The target is a 2Fe-2S ferredoxin, a small iron-sulfur protein that carries electrons. Its site for this binder consists of an acidic, largely helical stretch and an adjoining loop that offers hydrophobic side chains and backbone groups for hydrogen bonding.

Target sequence: MAAETIKVIFIEDGTEKEIEALVGLSILEIAHENDIDLEGACEGSLACATCHVVLEEKTYNSLEEPEEAEEDMLDLAFGLTHTSRLGCQIILTKELDGMRILLPSATRNINL

The starting design is a three-helix minibinder of 63 residues: SLRRQMAMLAFYYREFAPFSQRTLERMIRELKAMLRRVGYDHRPLNNMIIVAERLLRRIRRAQ

Predicted starting complex, target first:
Amino acid sequence: MAAETIKVIFIEDGTEKEIEALVGLSILEIAHENDIDLEGACEGSLACATCHVVLEEKTYNSLEEPEEAEEDMLDLAFGLTHTSRLGCQIILTKELDGMRILLPSATRNINL
Amino acid sequence: SLRRQMAMLAFYYREFAPFSQRTLERMIRELKAMLRRVGYDHRPLNNMIIVAERLLRRIRRAQ
Repeated sequence: MAAETIKVIFIEDGTEKEIEALVGLSILEIAHENDIDLEGACEGSLACATCHVVLEEKTYNSLEEPEEAEEDMLDLAFGLTHTSRLGCQIILTKELDGMRILLPSATRNINL
Repeated sequence: SLRRQMAMLAFYYREFAPFSQRTLERMIRELKAMLRRVGYDHRPLNNMIIVAERLLRRIRRAQ
């Protein structure tokens, strides 16, 4: 039985990385499986904002609205936008084929 | 900075709190149109949209 996959494009620092991604996994899970630099320190427990991603407006509007707990955690994310989501909360479906996912720049300054 | 971002969100939460659902819906449409026209990451417009959408969702959840 063949697993169903879709195309997902991660954008990090202007570099596009196209991934074949299994339907049913979260954005965080596919990032980890494909060595995409998305931290996810709390492993999807909504206890951190380190899986913060930025989506295109059409994609953002097509998803179920974030729950209040996700919104509260996003308020702590560096580089927050109105199309920001936590990658652990987005489960891939066939309808998301070709989605583009922008990784915000690393938020930790090297204090010099 | 994150501190400035959080302060701006708090400011807009206070300023937008009295707005009705209909007002928030209209504001969000207008703010998004403005953001598209400027063509860059305009922080005040982004912050206003973030807060307005969250307040709107809170109103809808309470119904």

Nothing here has been tested at the bench, and all structures and effects on binding are computed predictions.

At the start, binder helix 3 supplies most of the contacts. Its R43, N46, I49 and I50 meet the target loop from L80 to H82, while its R54, R57, R60 and R61 face target E65, E68, E71 and D75. Helix 1 rests on target D75 and L76, and helix 2 reaches target E57. Each variant is made from, and compared with, the best design so far, called the parent.

The first variant carries R43->W and R61->S, both in helix 3. In the parent, R43 hydrogen-bonds to the backbone of target L80, and R61 bonds to the backbone of target P66, lies against E68 and forms a salt bridge with E71. The pair is predicted to weaken binding. The variant cannot be placed reliably on the target, so its contacts are unknown. Losing charged hydrogen-bond donors at both ends of the helix is a plausible cause, and the parent is kept.

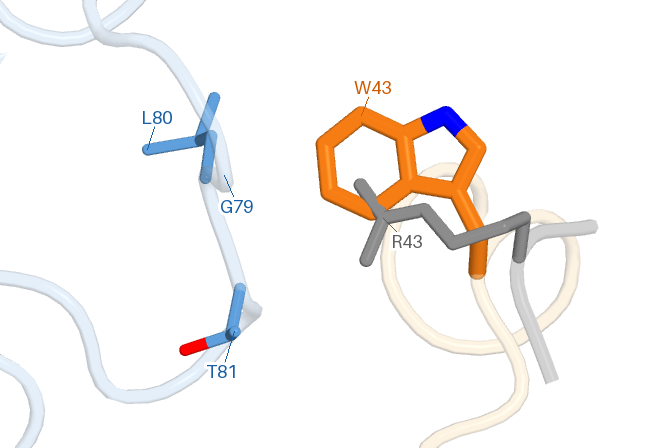
R43->W laid onto the parent's pose near target G79, L80 and T81, with the old side chain gray, the new one orange and target residues blue. Here and below, any dashes link polar atoms that lie close in one sampled model; the discussion ignores those that don't recur across predictions.

Next come R36->E in helix 2 and R54->G in helix 3. R36 pairs with target E57, while R54 pairs with target D75 and both touches E71 and bonds to its backbone. This variant is expected to be a weaker binder, and its position on the target is uncertain. Glutamate may repel target E57, and glycine may loosen the helix as well as removing a salt bridge. Neither edit is retained.

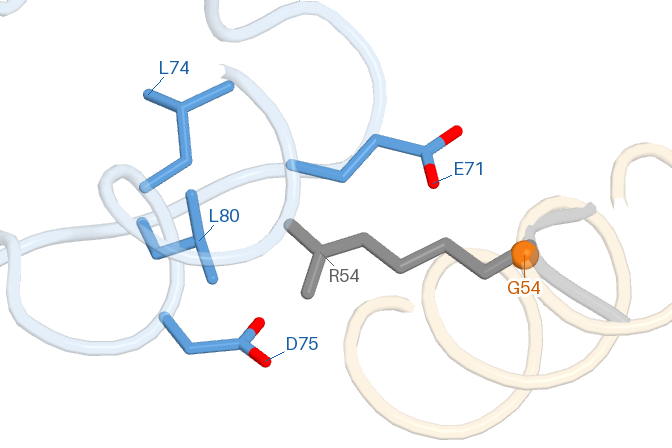
R54->G overlaid on the parent's pose, with target E71, L74, D75 and L80.

The edits R3->E in helix 1 and N47->L in helix 3 replace residues that have no consistent contact with the target. Together they are predicted to strengthen binding, and the variant becomes the parent. E3 makes no steady contact, and L47 only grazes target L80. Binder Q5, however, now lies against that leucine and bonds to the backbone of target D75 and A77, while a few contacts elsewhere lapse, including the bridge from binder R36 to target E57. Helix 1 may be better seated, although neither edit can be credited alone.

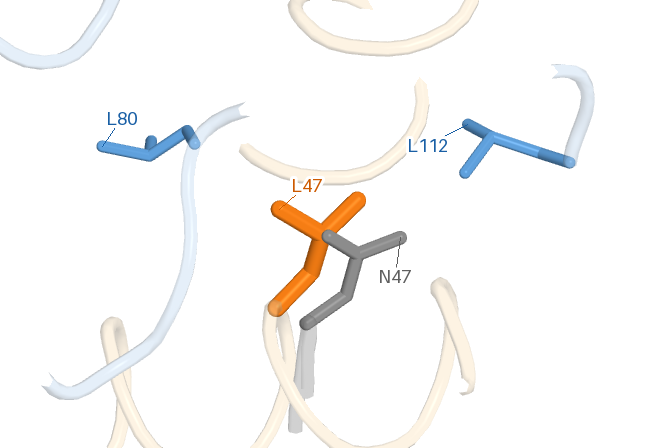
N47->L beside target L80 and L112.

The next variant combines L2->Y and M8->V in helix 1 with R58->M in helix 3. In the parent, L2 rests on target L76, M8 has no regular partner, and R58 forms a salt bridge with target E68. The combination is computed to be strongly unfavorable and is discarded. No dependable complex emerges. Methionine cannot keep the salt bridge and valine is a poor helix former, so either might contribute, as might the bulkier tyrosine.

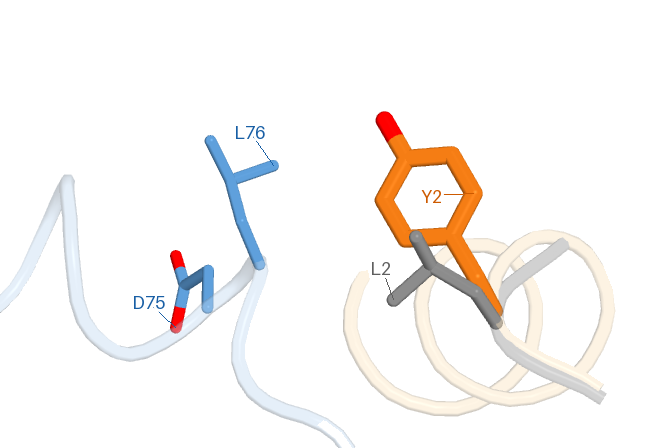
L2->Y near target D75 and L76.

A33->R changes a helix 2 residue outside the interface, and the accompanying I50->R changes a helix 3 residue that sits against target L80, T81 and H82. The variant is predicted to bind much more tightly, and both edits are carried forward. R33 finds no lasting partner. R50 still lies along target L80 and H82, but also forms salt bridges with E71 and D75 and bonds to the E71 backbone. In helix 1, Q5 and L9 gain contacts with target L80, and Y13 bonds to target D75. Arginine probably suits this spot because its aliphatic stem can cover the loop while its charged tip reaches the acidic helix.

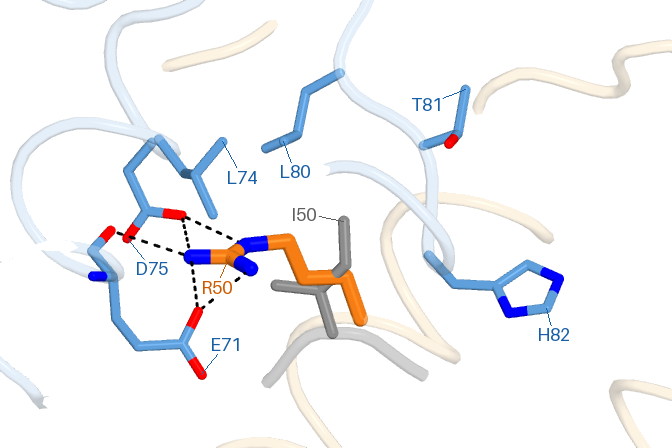
I50->R among target E71, L74, D75, L80, T81 and H82.

R4->E, R43->Q and R50->I are then made together. R4 in helix 1 has no steady contact, R43 meets target G79 and the L80 backbone, and R50 spans the target's loop and acidic helix. A much weaker binder is expected, so the parent stands. Neither E4 nor Q43 engages the target. I50 touches the loop again but forms no salt bridges, and the recent gains of binder Q5, L9 and Y13 disappear. This reversal suggests that position 50 drove the earlier improvement, though the other edits may add to the loss.

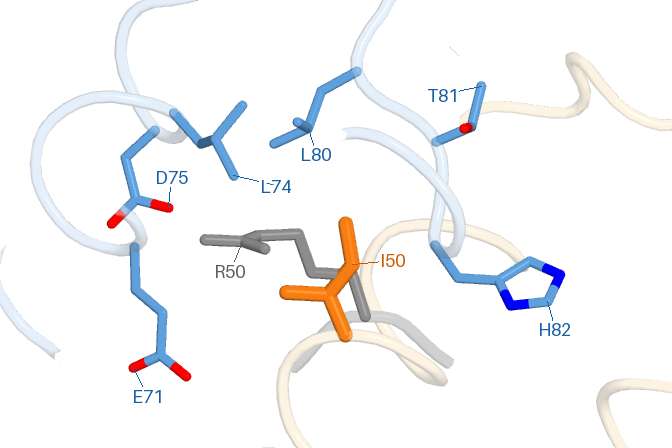
R50->I with target E71, D75, L80 and H82.

Another variant pairs Y13->S in helix 1 with I49->M in helix 3. Y13 leans on target D75 and hydrogen-bonds to it, and I49 contacts target H82. These edits are predicted to weaken binding greatly and are dropped. The bound arrangement is unresolved, but serine is probably too short to replace the tyrosine, and flexible methionine may fit the histidine less well.

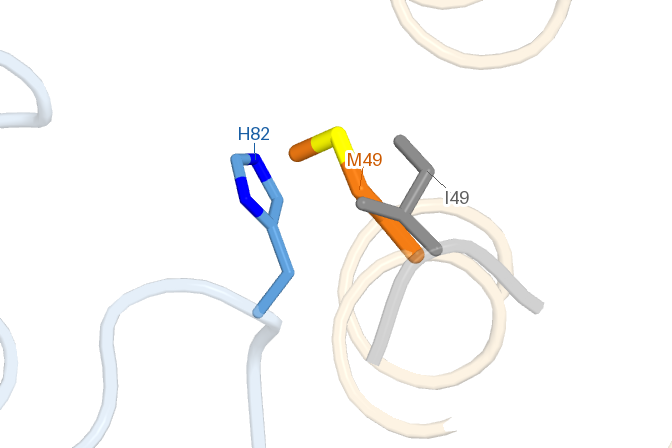
I49->M superimposed on the parent's pose beside target H82.

R43->E and L47->N lie one turn apart in helix 3. R43 contacts target G79 and the L80 backbone, and L47 in this parent sits against L80. The result is computed to be unfavorable, leaving the parent in place. E43 has no stable contact, N47 merely brushes target L80, and binder Q5 and L9 each lose a contact with that leucine. Glutamate cannot donate arginine's hydrogen bond, and asparagine likely gives less hydrophobic cover where helices 1 and 3 meet the loop.

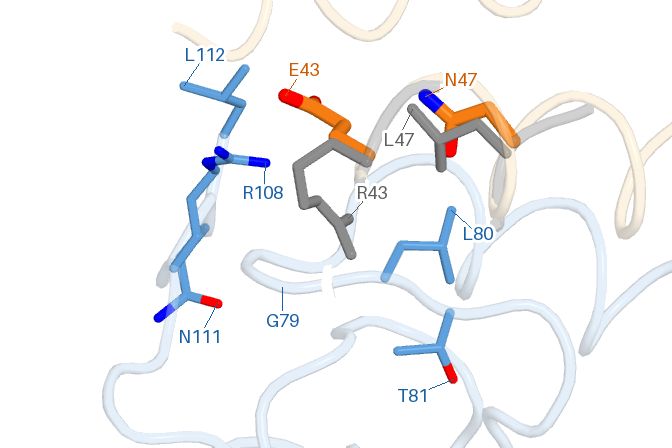
R43->E and L47->N with target G79, L80, T81, R108, N111 and L112.

The following edits are Q5->H and R58->W. Q5 bonds to the backbone of target D75, A77 and L80, while R58 lies against target E68 and pairs with its charge. The variant is predicted to bind far more weakly and is set aside. H5 still touches target L80 but keeps only the backbone bond to D75. W58 touches and hydrogen-bonds to target E68 without a salt bridge, and binder L2, L9 and R57 lose some packing. The rings apparently stay in contact while reproducing only part of the polar interactions.

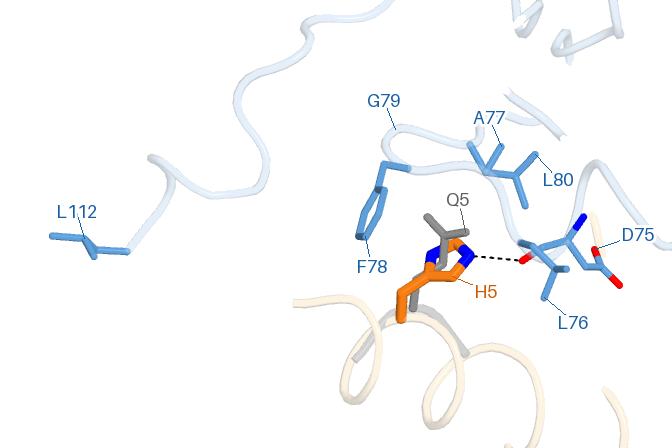
Q5->H alongside target residues D75 through L80.

R4->P, R43->V and R54->L form the next set. R4 has no target partner, R43 bonds to the target's loop backbone, and R54 now forms salt bridges with target E68, D72 and D75. The set is computed to be highly unfavorable and is not kept. It yields no trustworthy placement. Leucine would leave the acidic cluster without a key countercharge, valine cannot supply the side-chain hydrogen bond, and proline may disturb helix 1.

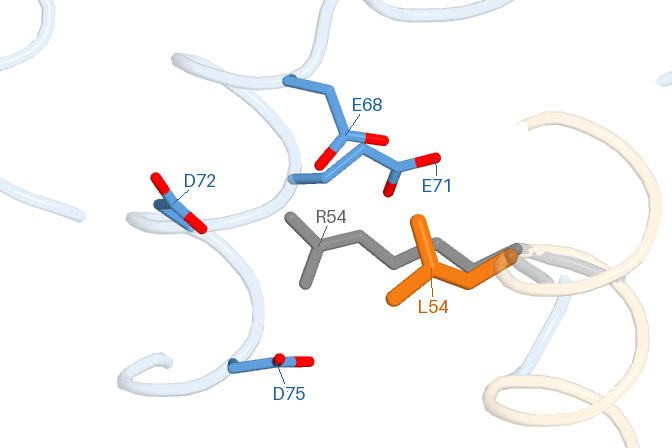
R54->L on the parent's pose, facing target E68, E71, D72 and D75.

R50->H and R57->D alter two helix 3 arginines that both pair with target E71, with R57 also lying across target E65 and P66. The edits are predicted to weaken binding sharply, and the parent is unchanged. New contacts cannot be assigned with confidence. Histidine is shorter than arginine and mostly neutral, and aspartate would face glutamates, so poorer charge matching is the likely reason.

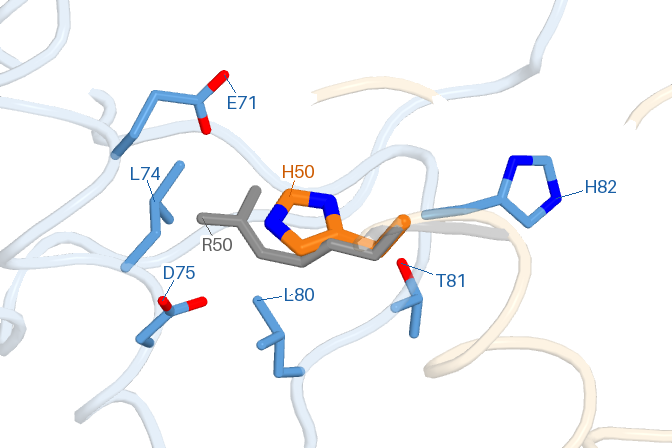
R50->H overlaid on the parent's pose, with target E71, D75, L80 and H82.

M6->R, F11->E and Y12->F all fall in helix 1. M6 rests on target L76, whereas F11 and Y12 make no persistent contact. This variant is expected to be a stronger binder and takes over as the parent. None of the new side chains engages the target steadily, and binder L2 also leaves target L76, resting on F78. The contacts do not explain the gain.

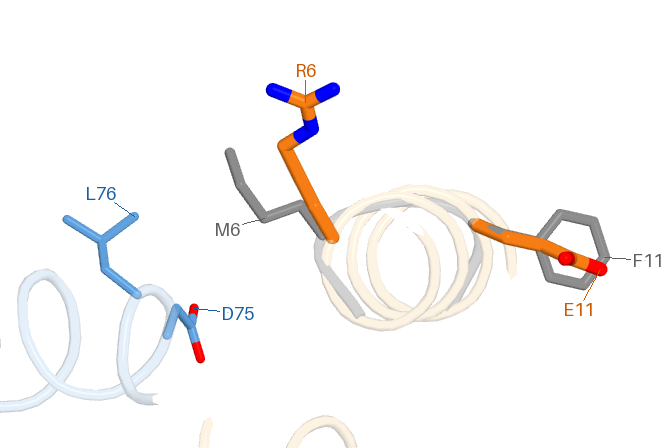
M6->R and F11->E, shown with target D75 and L76.

In helix 3, L47->A is combined with R50->M. Both old residues touch target L80, and R50 also bridges to target E71 and D75. The pair is computed to be very unfavorable and is rejected. A47 loses contact, while M50 stays against target L80 and H82 without the salt bridges. Binder Q5, L9 and Y13 lose the same contacts as in the variant containing R50->I, which again suggests that hydrophobic contact alone does only part of the work at position 50.

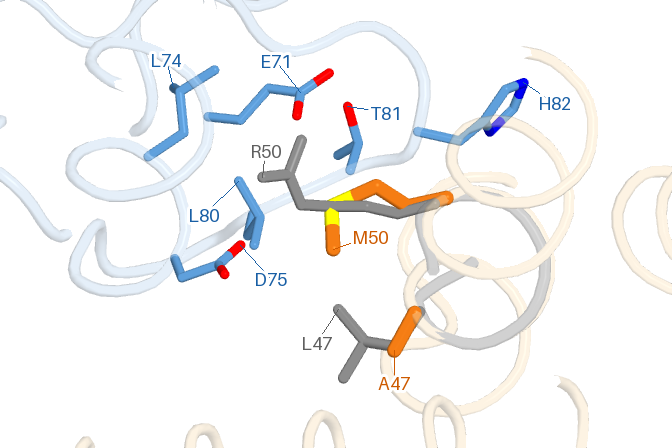
R50->M and L47->A near target E71, D75, L80 and H82.

L2->Y is next paired with R50->E. L2 contacts target F78, and R50 lies between the target's loop and the carboxylates of E71 and D75. The variant is predicted to bind much more weakly, so the parent remains. Although no clear binding mode is found, repulsion between binder E50 and those carboxylates is a reasonable inference. The tyrosine, also present in an earlier unfavorable variant, may share the blame.

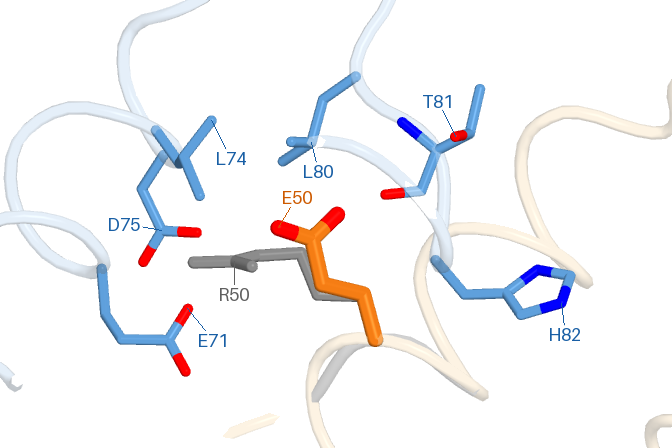
R50->E superimposed on the parent's pose among target E71, D75, L80 and H82.

A further variant carries L2->M, R4->Q and R54->A. L2 lies on target F78, R4 has no regular contact, and R54 pairs with target E68, D72 and D75. It is expected to be a far weaker binder and is not adopted. Its orientation on the target is uncertain, but removing the salt bridges of R54 seems the likeliest cause.

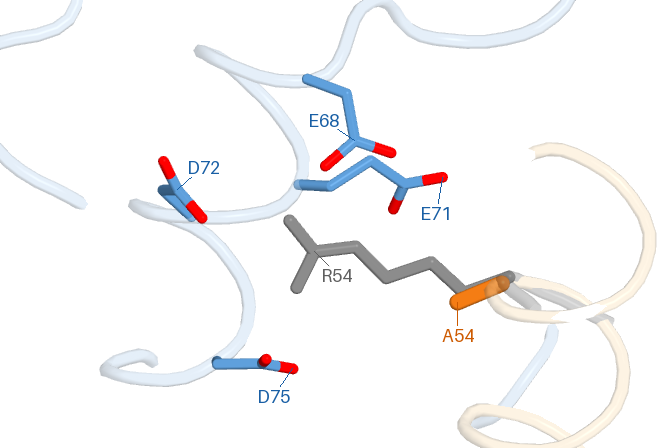
R54->A laid onto the parent's pose near target E68, E71, D72 and D75.

L47->V, I49->M and R54->F change helix 3 residues that contact target L80, H82 and the acidic cluster, respectively. Together they are predicted to weaken binding severely, and the parent is retained. The complex cannot be modelled with confidence. Variants with glycine, leucine, alanine or phenylalanine at position 54 all fare poorly, which points to a need for charge more than bulk, although none tests that position alone.

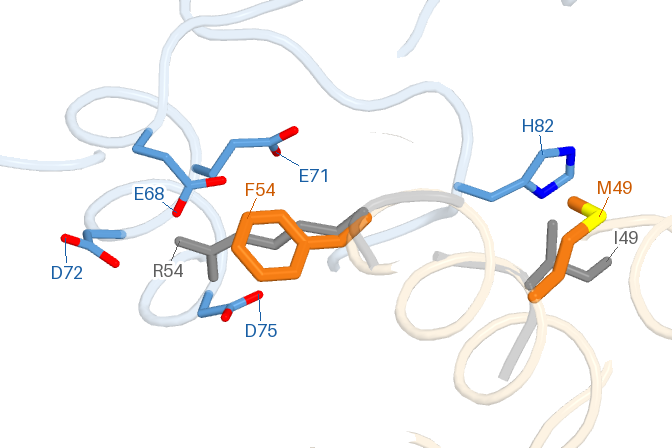
R54->F and I49->M on the parent's pose, with target E68, E71, D72, D75 and H82.

The best design overall carries R3->E, M6->R, F11->E, Y12->F, A33->R, N47->L and I50->R. It is predicted to bind much more tightly than the starting design, and its interface is modelled with confidence.

Final sequence: SLERQRAMLAEFYREFAPFSQRTLERMIRELKRMLRRVGYDHRPLNLMIRVAERLLRRIRRAQ

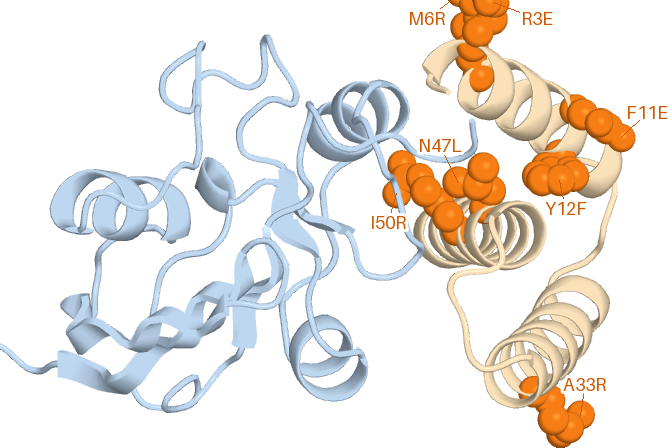
The whole final complex, with the target pale blue, the binder pale orange and the side chains that differ from the start as orange spheres.

The predictions favor a binder that lines the target's acidic stretch with arginines from one helix. Binder R50 has the best support, since it both covers target L80 and H82 and pairs with E71 and D75. Binder R54 serves target E68, D72 and D75, and binder R57, R58 and R61 continue the charge pairing with target E71, E68 and E65.

Around the target's L80 to H82 loop, the favored design places aliphatic side chains at binder positions 9, 47 and 49, and uses Q5, R43 and N46 to hydrogen-bond to the backbone. Binder Y13 adds a bond to target D75, and binder K32 pairs with target E57, whereas packing against target L76 appears dispensable. Because every variant combines edits, these roles remain inferences. The predictions argue against neutral or acidic replacements for the interface arginines, especially at binder positions 50 and 54, against smaller or polar residues at 47, and against giving up the hydrogen bonds made from positions 5, 13 and 43.